Scientist: The target is a putative transcriptional regulator from Alphaproteobacteria.

Target sequence: MSGMPLIAGCLIGGICGLRSSMGDIQNRLGRNVARLRKAAGMSQETFADHVPIARSYISDIERGARNPTIEVVERLAKALGVNAGTLLD

Starting binder: SEAELERLAEQMRAVLKKAKKAEAGPLALQFAGFVATMANPSVSDEEKDRQMRDFEKRILDRLKDQPEIAEEFKRVLARFRRAREAEVRARRAQ

Here is the predicted structure of the unmutated complex.
């Protein structure tokens, strides 16, 4: 976390929140999916088979290159043992 | 202590690895999600308690046909729960 002043426009009501944009949310989802998959020792191929979902779809999600449907997010969350909200955190 | 929680989490992981091959991957995913939740400071203590109960249910369901492993898992999880309760109490007493 940078040393930015808390009152500067970055922190007023989430104007500069760490999670304020849709692109940031997609990147967080991708990082969380990749982190949990790797922590479980799974390749993208093996994880995709387990969800199930196309391997290319997992690759796109992990890169932050796809905005998955809510249904897909829920399936990922179930496969990863977390709430969908925690996965988007 | 945090060190005790980490040791108990590793014991839990080791127990789950004893499961038959078909369950090993799914159990590892559920365990990774559990650790991530317990380590997340944005998740309230109450939500962590709920998630721990849900985690236990999911693991035991997958271990229905492996009761020896299920019992070992329950014992380690119970120790983890007690250690976590002590950590929560200590934090609140600050």
């Amino acid at each position: 976390m940078s040393g930015m002043p808390l009152i500067a426009g970055c922190l007023i009501g989430g104007i500069c929140g760490l999670r304020s944009s849709m692109g940031d949310i997609q990147n967080r989802l991708g990082r969380n999916v990749a982190r949990l998959r790797k922590a479980a020792g799974m390749s993208q191929e093996t994880f995709a088979d387990h969800v199930p979902i196309a391997r290319s779809y997992i690759s796109d999600i992990e890169r932050g290159a796809r905005n998955p449907t809510i249904e897909v997010v829920e399936r990922l969350a179930k496969a990863l043992g977390v709430n969908a909200g925690t996965l988007l955190d | 202590s945090e060190a005790e929680l980490e040791r108990l989490a590793e014991q839990m992981r080791a127990v789950l690895k004893k499961a038959k091959k078909a369950e090993a991957g799914p159990l590892a995913l559920q365990f990774a999600g559990f650790v991530a939740t317990m380590a997340n400071p944005s998740v309230s203590d109450e939500e962590k308690d709920r998630q721990m109960r849900d985690f236990e249910k999911r693991i035991l369901d997958r271990l229905k046909d492996q009761p020896e492993i299920a019992e070992e898992f329950k014992r380690v999880l119970a120790r983890f729960r007690r250690a976590r309760e002590a950590e929560v109490r200590a934090r609140r007493a600050q």

Colleague: However plausible they seem, all the structures and binding effects here are computed, not measured.

Scientist: What does the binder mutation L29T do in the first round?

Colleague: It is predicted to weaken binding greatly. L29, on the binder's second helix, rests against target A40, M42, F47 and H50. Threonine leaves no reliable pose, probably being too short and polar for this largely hydrophobic patch.

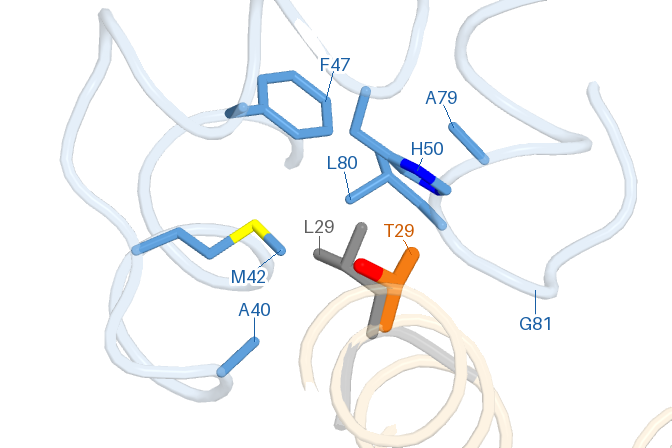
L29T overlaid on the earlier pose near target A40, M42, F47 and H50, with the old side chain gray, the new orange and target residues blue. Here and below, any dashes link polar atoms that lie close in one sampled model; the description keeps to bonds found in a majority of the models.

Scientist: And E47Y, on the binder's third helix?

Colleague: That variant is predicted to bind far worse. The glutamate's hydrogen bond to target N83 gives way to an uncertain pose. A bulky ring may be hard to accommodate there.

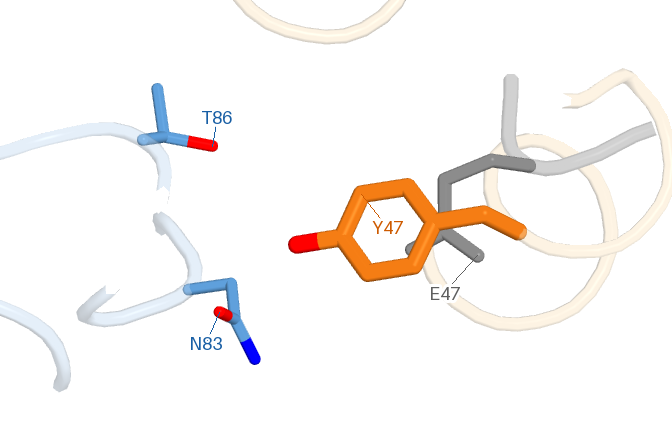
E47Y beside target N83 and T86.

Scientist: What about L29I, Q30E and R58K together?

Colleague: They are predicted to destabilize the complex severely, with no dependable pose. Besides altering the leucine, they change Q30, which hydrogen-bonds to target K78's backbone, and R58, which grazes target G81. Glutamate cannot donate that bond, but the blame can't be apportioned.

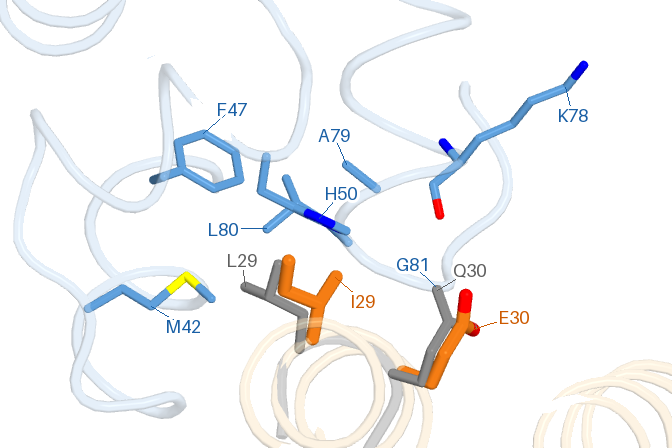
L29I and Q30E overlaid on the earlier pose near target F47, H50 and K78.

Scientist: How does P26A fare?

Colleague: It is predicted to bind better, and becomes the running best. Proline leans on target H50, while alanine only brushes H50 and M42. Binder G33 gains a backbone-to-backbone hydrogen bond with target L80, so perhaps the second helix settles more comfortably.

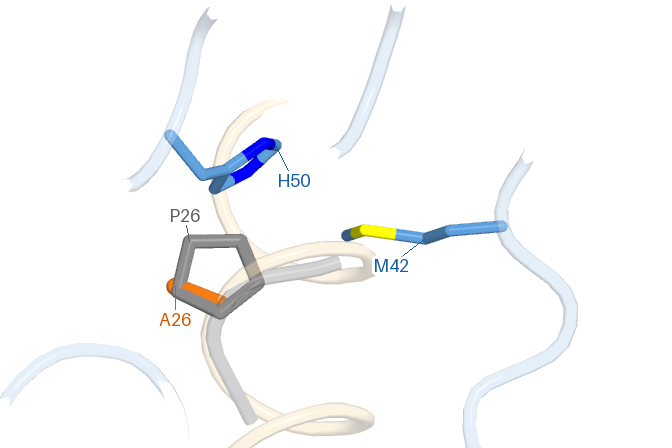
P26A beside target M42 and H50.

Scientist: Then what happens with G33M?

Colleague: Binding is predicted to weaken sharply, and the binder has no clear placement. Glycine lets the backbone approach target L80 closely, and methionine probably gets in the way.

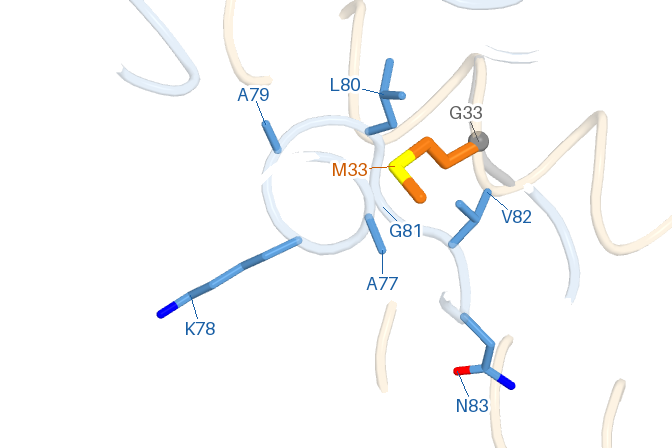
G33M overlaid on the earlier pose near target L80, G81 and V82.

Scientist: Suppose we combine A32I, N40Y and E47L.

Colleague: The combination is predicted to bind much worse, without a trustworthy pose. Binder A32 sits against target A39 and A40, while binder N40, in a loop, and E47 hydrogen-bond to target D89 and N83, respectively. Crowding or lost polar partners could each contribute.

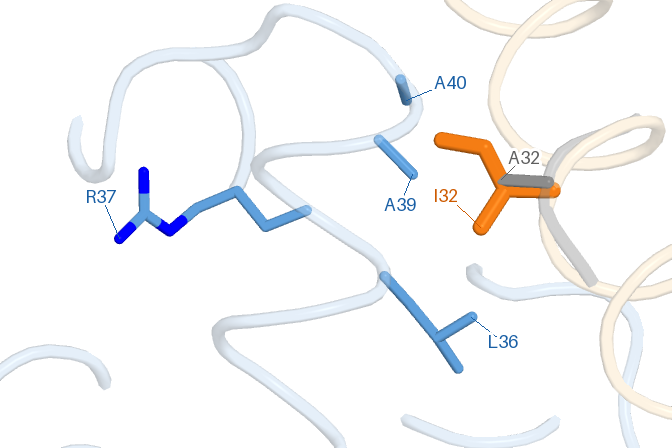
A32I overlaid on the earlier pose near target L36, A39 and A40.

Scientist: And A36Y, on the second helix?

Colleague: It is predicted to stabilize the complex, so it joins P26A in the running best. Alanine hardly reaches target R35 and L36. Tyrosine lies against target N32, L36 and T86, and hydrogen-bonds to N32 and the T86 backbone. A ring with a polar tip seems to suit this mixed surface.

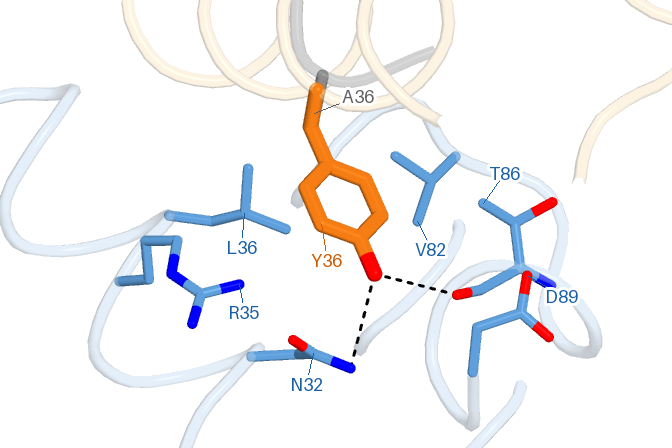
A36Y among target N32, R35, L36 and T86.

Scientist: What comes of A28S, L29I and Q51Y?

Colleague: They are predicted to weaken binding. Serine keeps alanine's contact with target A40 and bonds to its backbone. Tyrosine trades a faint touch on target N83 for packing and a hydrogen bond at G81's backbone. But isoleucine loses target M42, F47 and A79 while picking up L80, which may outweigh those gains.

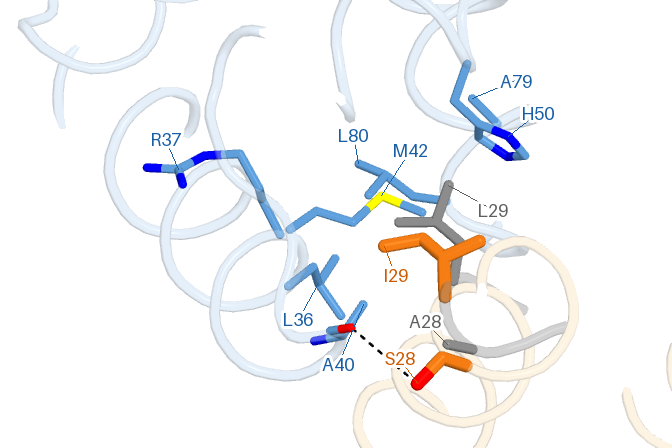
L29I and A28S near target A40, M42, H50 and L80.

Scientist: How about A28W, G33Y and S42N?

Colleague: This set is predicted to destabilize the complex greatly, leaving the pose unresolved. Binder A28 abuts target A40, G33 skims target L36 and L80 through V82, and the loop residue S42 grazes target D89. Two large rings in close quarters are plausible culprits, though neither is tested alone.

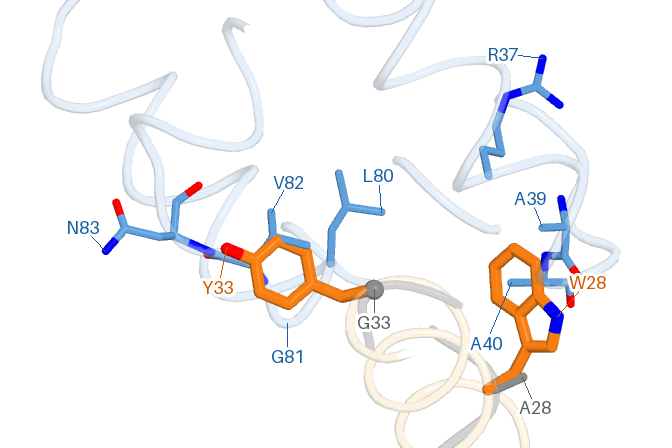
G33Y and A28W overlaid on the earlier pose near target A40, L80 and G81.

Scientist: And G25N with L29A and Q51Y?

Colleague: The variant is predicted to bind far worse, and no convincing pose emerges. Binder G25 only brushes target M42 and H50, as Q51 does N83, so I suspect the loss of leucine's extensive packing most.

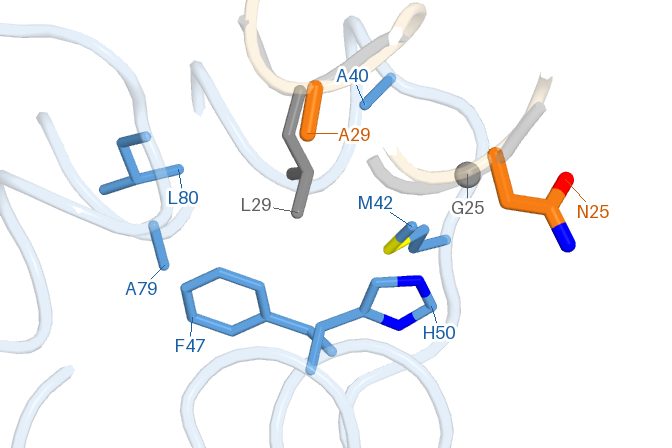
L29A and G25N overlaid on the earlier pose near target M42, F47 and H50.

Scientist: What do R7E, F31H and E47D do?

Colleague: Together they are predicted to strengthen binding, and all three enter the running best. Binder positions 7 and 31 have no lasting target contact before or after. Aspartate drops glutamate's light touch on target N83, and binder Y36 stops packing against target N32. The contacts don't explain the gain.

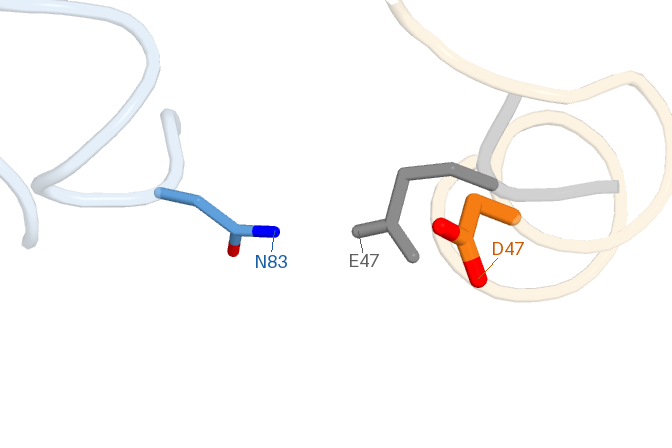
E47D near target N83.

Scientist: What about Q30K?

Colleague: Lysine is predicted to bind worse. Like glutamine, it hydrogen-bonds to the backbones of target K78 and A79, and binder Y36 even regains its packing on target N32. Contacts alone don't account for this, though a positive charge near K78 might be unwelcome.

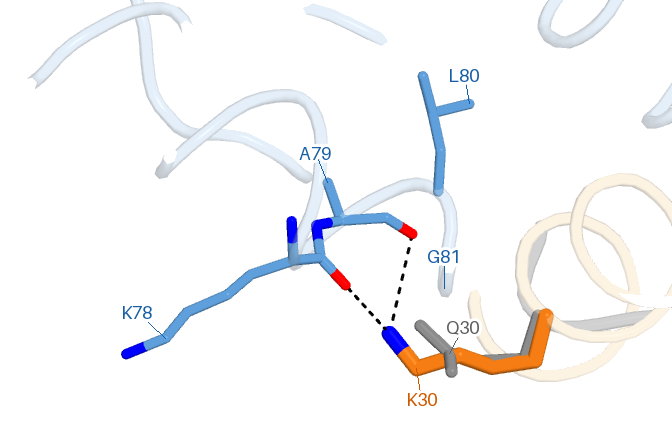
Q30K beside target K78 and A79.

Scientist: And R13K, on the binder's first helix?

Colleague: Binding is predicted to stay about the same, so the running best keeps arginine. Both residues are positive and just graze target A39.

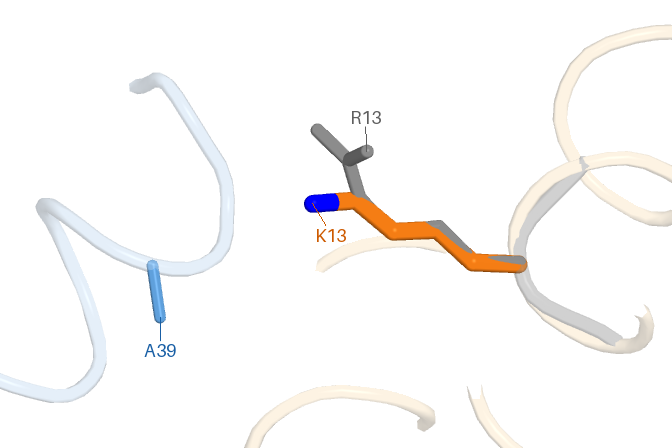
R13K near target A39.

Scientist: How does Q30H do?

Colleague: It is predicted to destabilize the complex. Histidine loses both backbone hydrogen bonds and only skims target K78 through G81. Binder R58 gains a bond to target G81's backbone and Y36 packs on target N32, apparently without compensating.

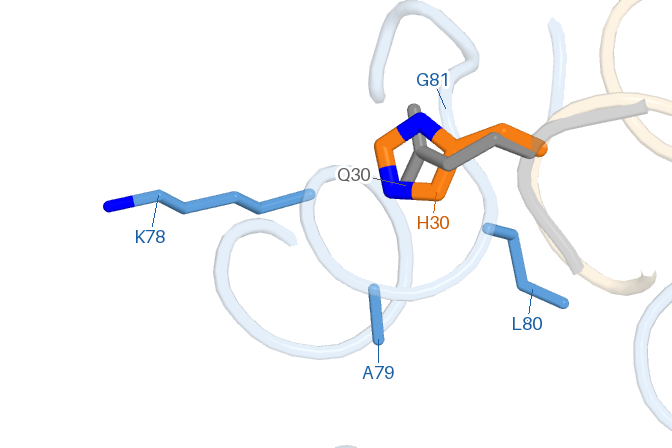
Q30H beside target K78, A79, L80 and G81.

Scientist: What does L29A do by itself?

Colleague: It is predicted to weaken binding drastically. Leucine's packing on target A40, M42, F47, H50 and A79 dwindles to faint touches, with F47 out of reach. Binder A32 now rests on target A40, but a methyl group at 29 likely leaves the patch underfilled.

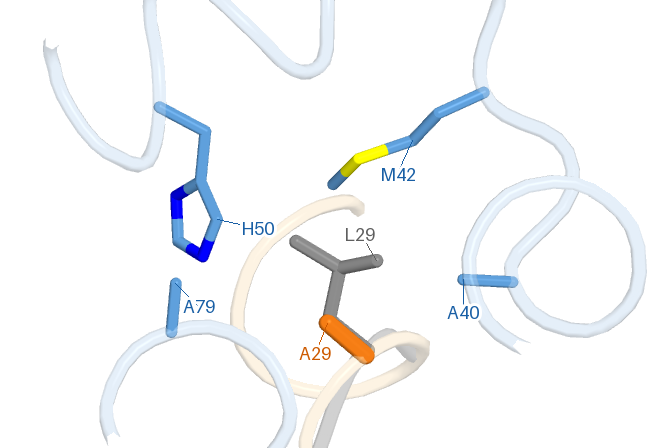
L29A near target A40, M42, H50 and A79, with the old binder overlaid on the new pose.

Scientist: And L29I alone?

Colleague: That is predicted to bind far worse as well. Isoleucine still meets target A40, M42, F47 and H50, exchanging A79 for L80. With contacts so similar, shape may be the issue: isoleucine branches nearer the backbone and suits helices less well.

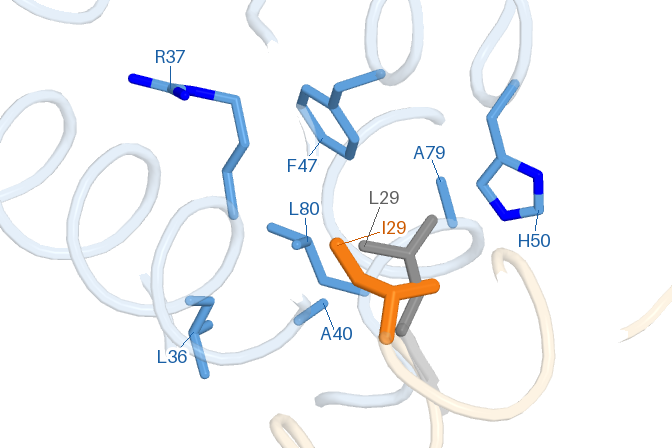
L29I among target A40, F47, H50, A79 and L80.

Scientist: What about E6A, A26P and R79K?

Colleague: They are predicted to destabilize the complex. Binder positions 6 and 79 make no steady target contact either way. By now A26's backbone hydrogen-bonds to target H50, whereas proline, lacking an amide hydrogen, only packs there. Binder A32 also loses its packing on target A39. This fits the earlier preference for alanine, without isolating it.

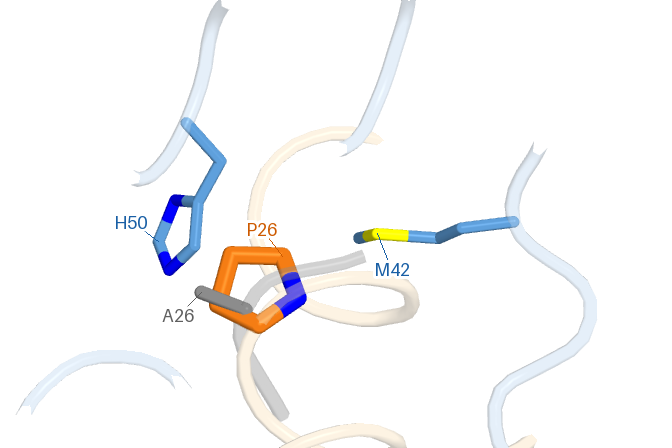
A26P beside target M42 and H50.

Scientist: And Q30L?

Colleague: It is predicted to weaken binding. Leucine's side chain cannot make glutamine's hydrogen bonds, and merely brushes target A79, L80 and G81. Binder R58 gains packing and a hydrogen bond with target K78, seemingly too little in return.

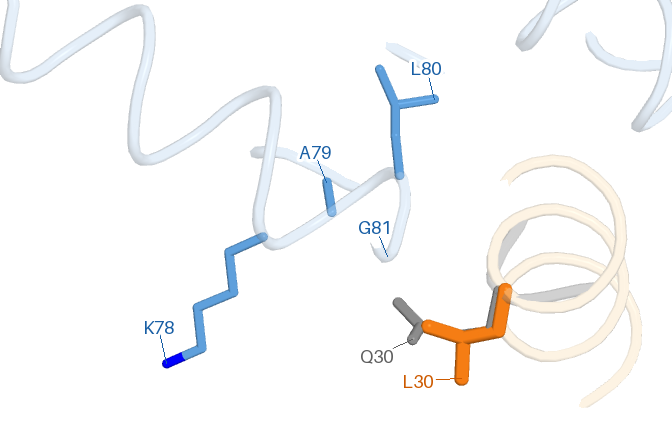
Q30L beside target K78, A79, L80 and G81.

Scientist: What happens with F34D?

Colleague: The variant is predicted to bind much worse, with no credible pose. Binder F34 scarcely meets target G81, so direct contact explains little. The ring may support the binder's own fold, where a charge could be disruptive.

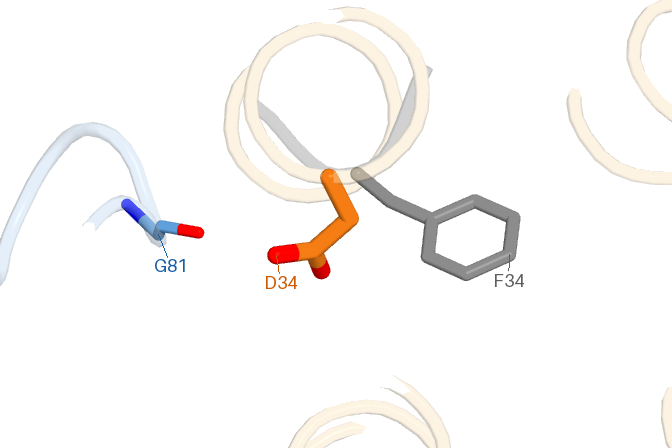
F34D overlaid on the earlier pose near target G81.

Scientist: Which design is best overall?

Colleague: The one carrying R7E, P26A, F31H, A36Y and E47D. It is predicted to bind far better than the start, with a confidently modelled interface.

Its sequence: SEAELEELAEQMRAVLKKAKKAEAGALALQHAGFVYTMANPSVSDEDKDRQMRDFEKRILDRLKDQPEIAEEFKRVLARFRRAREAEVRARRAQ

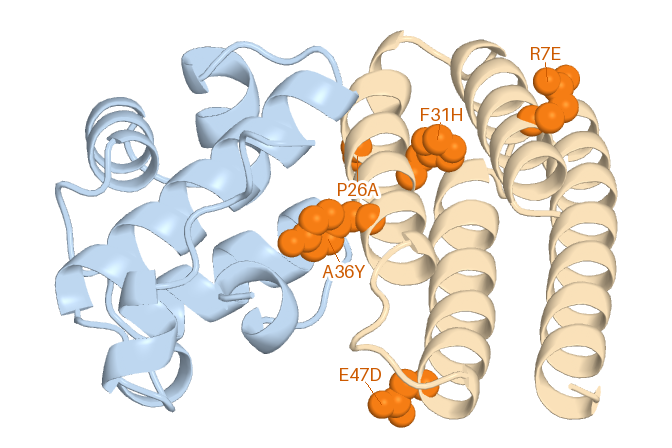
The whole final complex, with the target pale blue, the binder pale orange and side chains that differ from the start as orange spheres.

Scientist: So what does this target want from a binder?

Colleague: The predictions favor an interface carried by the binder's second helix. They favor leucine at 29, against target A40, M42, F47, H50 and A79; neutral, polar glutamine at 30, bonding to the target's K78 and A79 backbones; and tyrosine at 36, packing on target L36 and T86 and bonding to N32 and T86's backbone.

Around these, they favor small residues: alanine at 26, whose backbone bonds to target H50, and glycine at 33. Binder A28 and A32 rest on target A40 and A39, and binder N40 bonds to target D89, though none of these three is changed alone.

They argue against threonine, alanine or isoleucine at 29, lysine, histidine or leucine at 30, proline at 26, bulk at 33, aspartate at 34 and tyrosine at 47.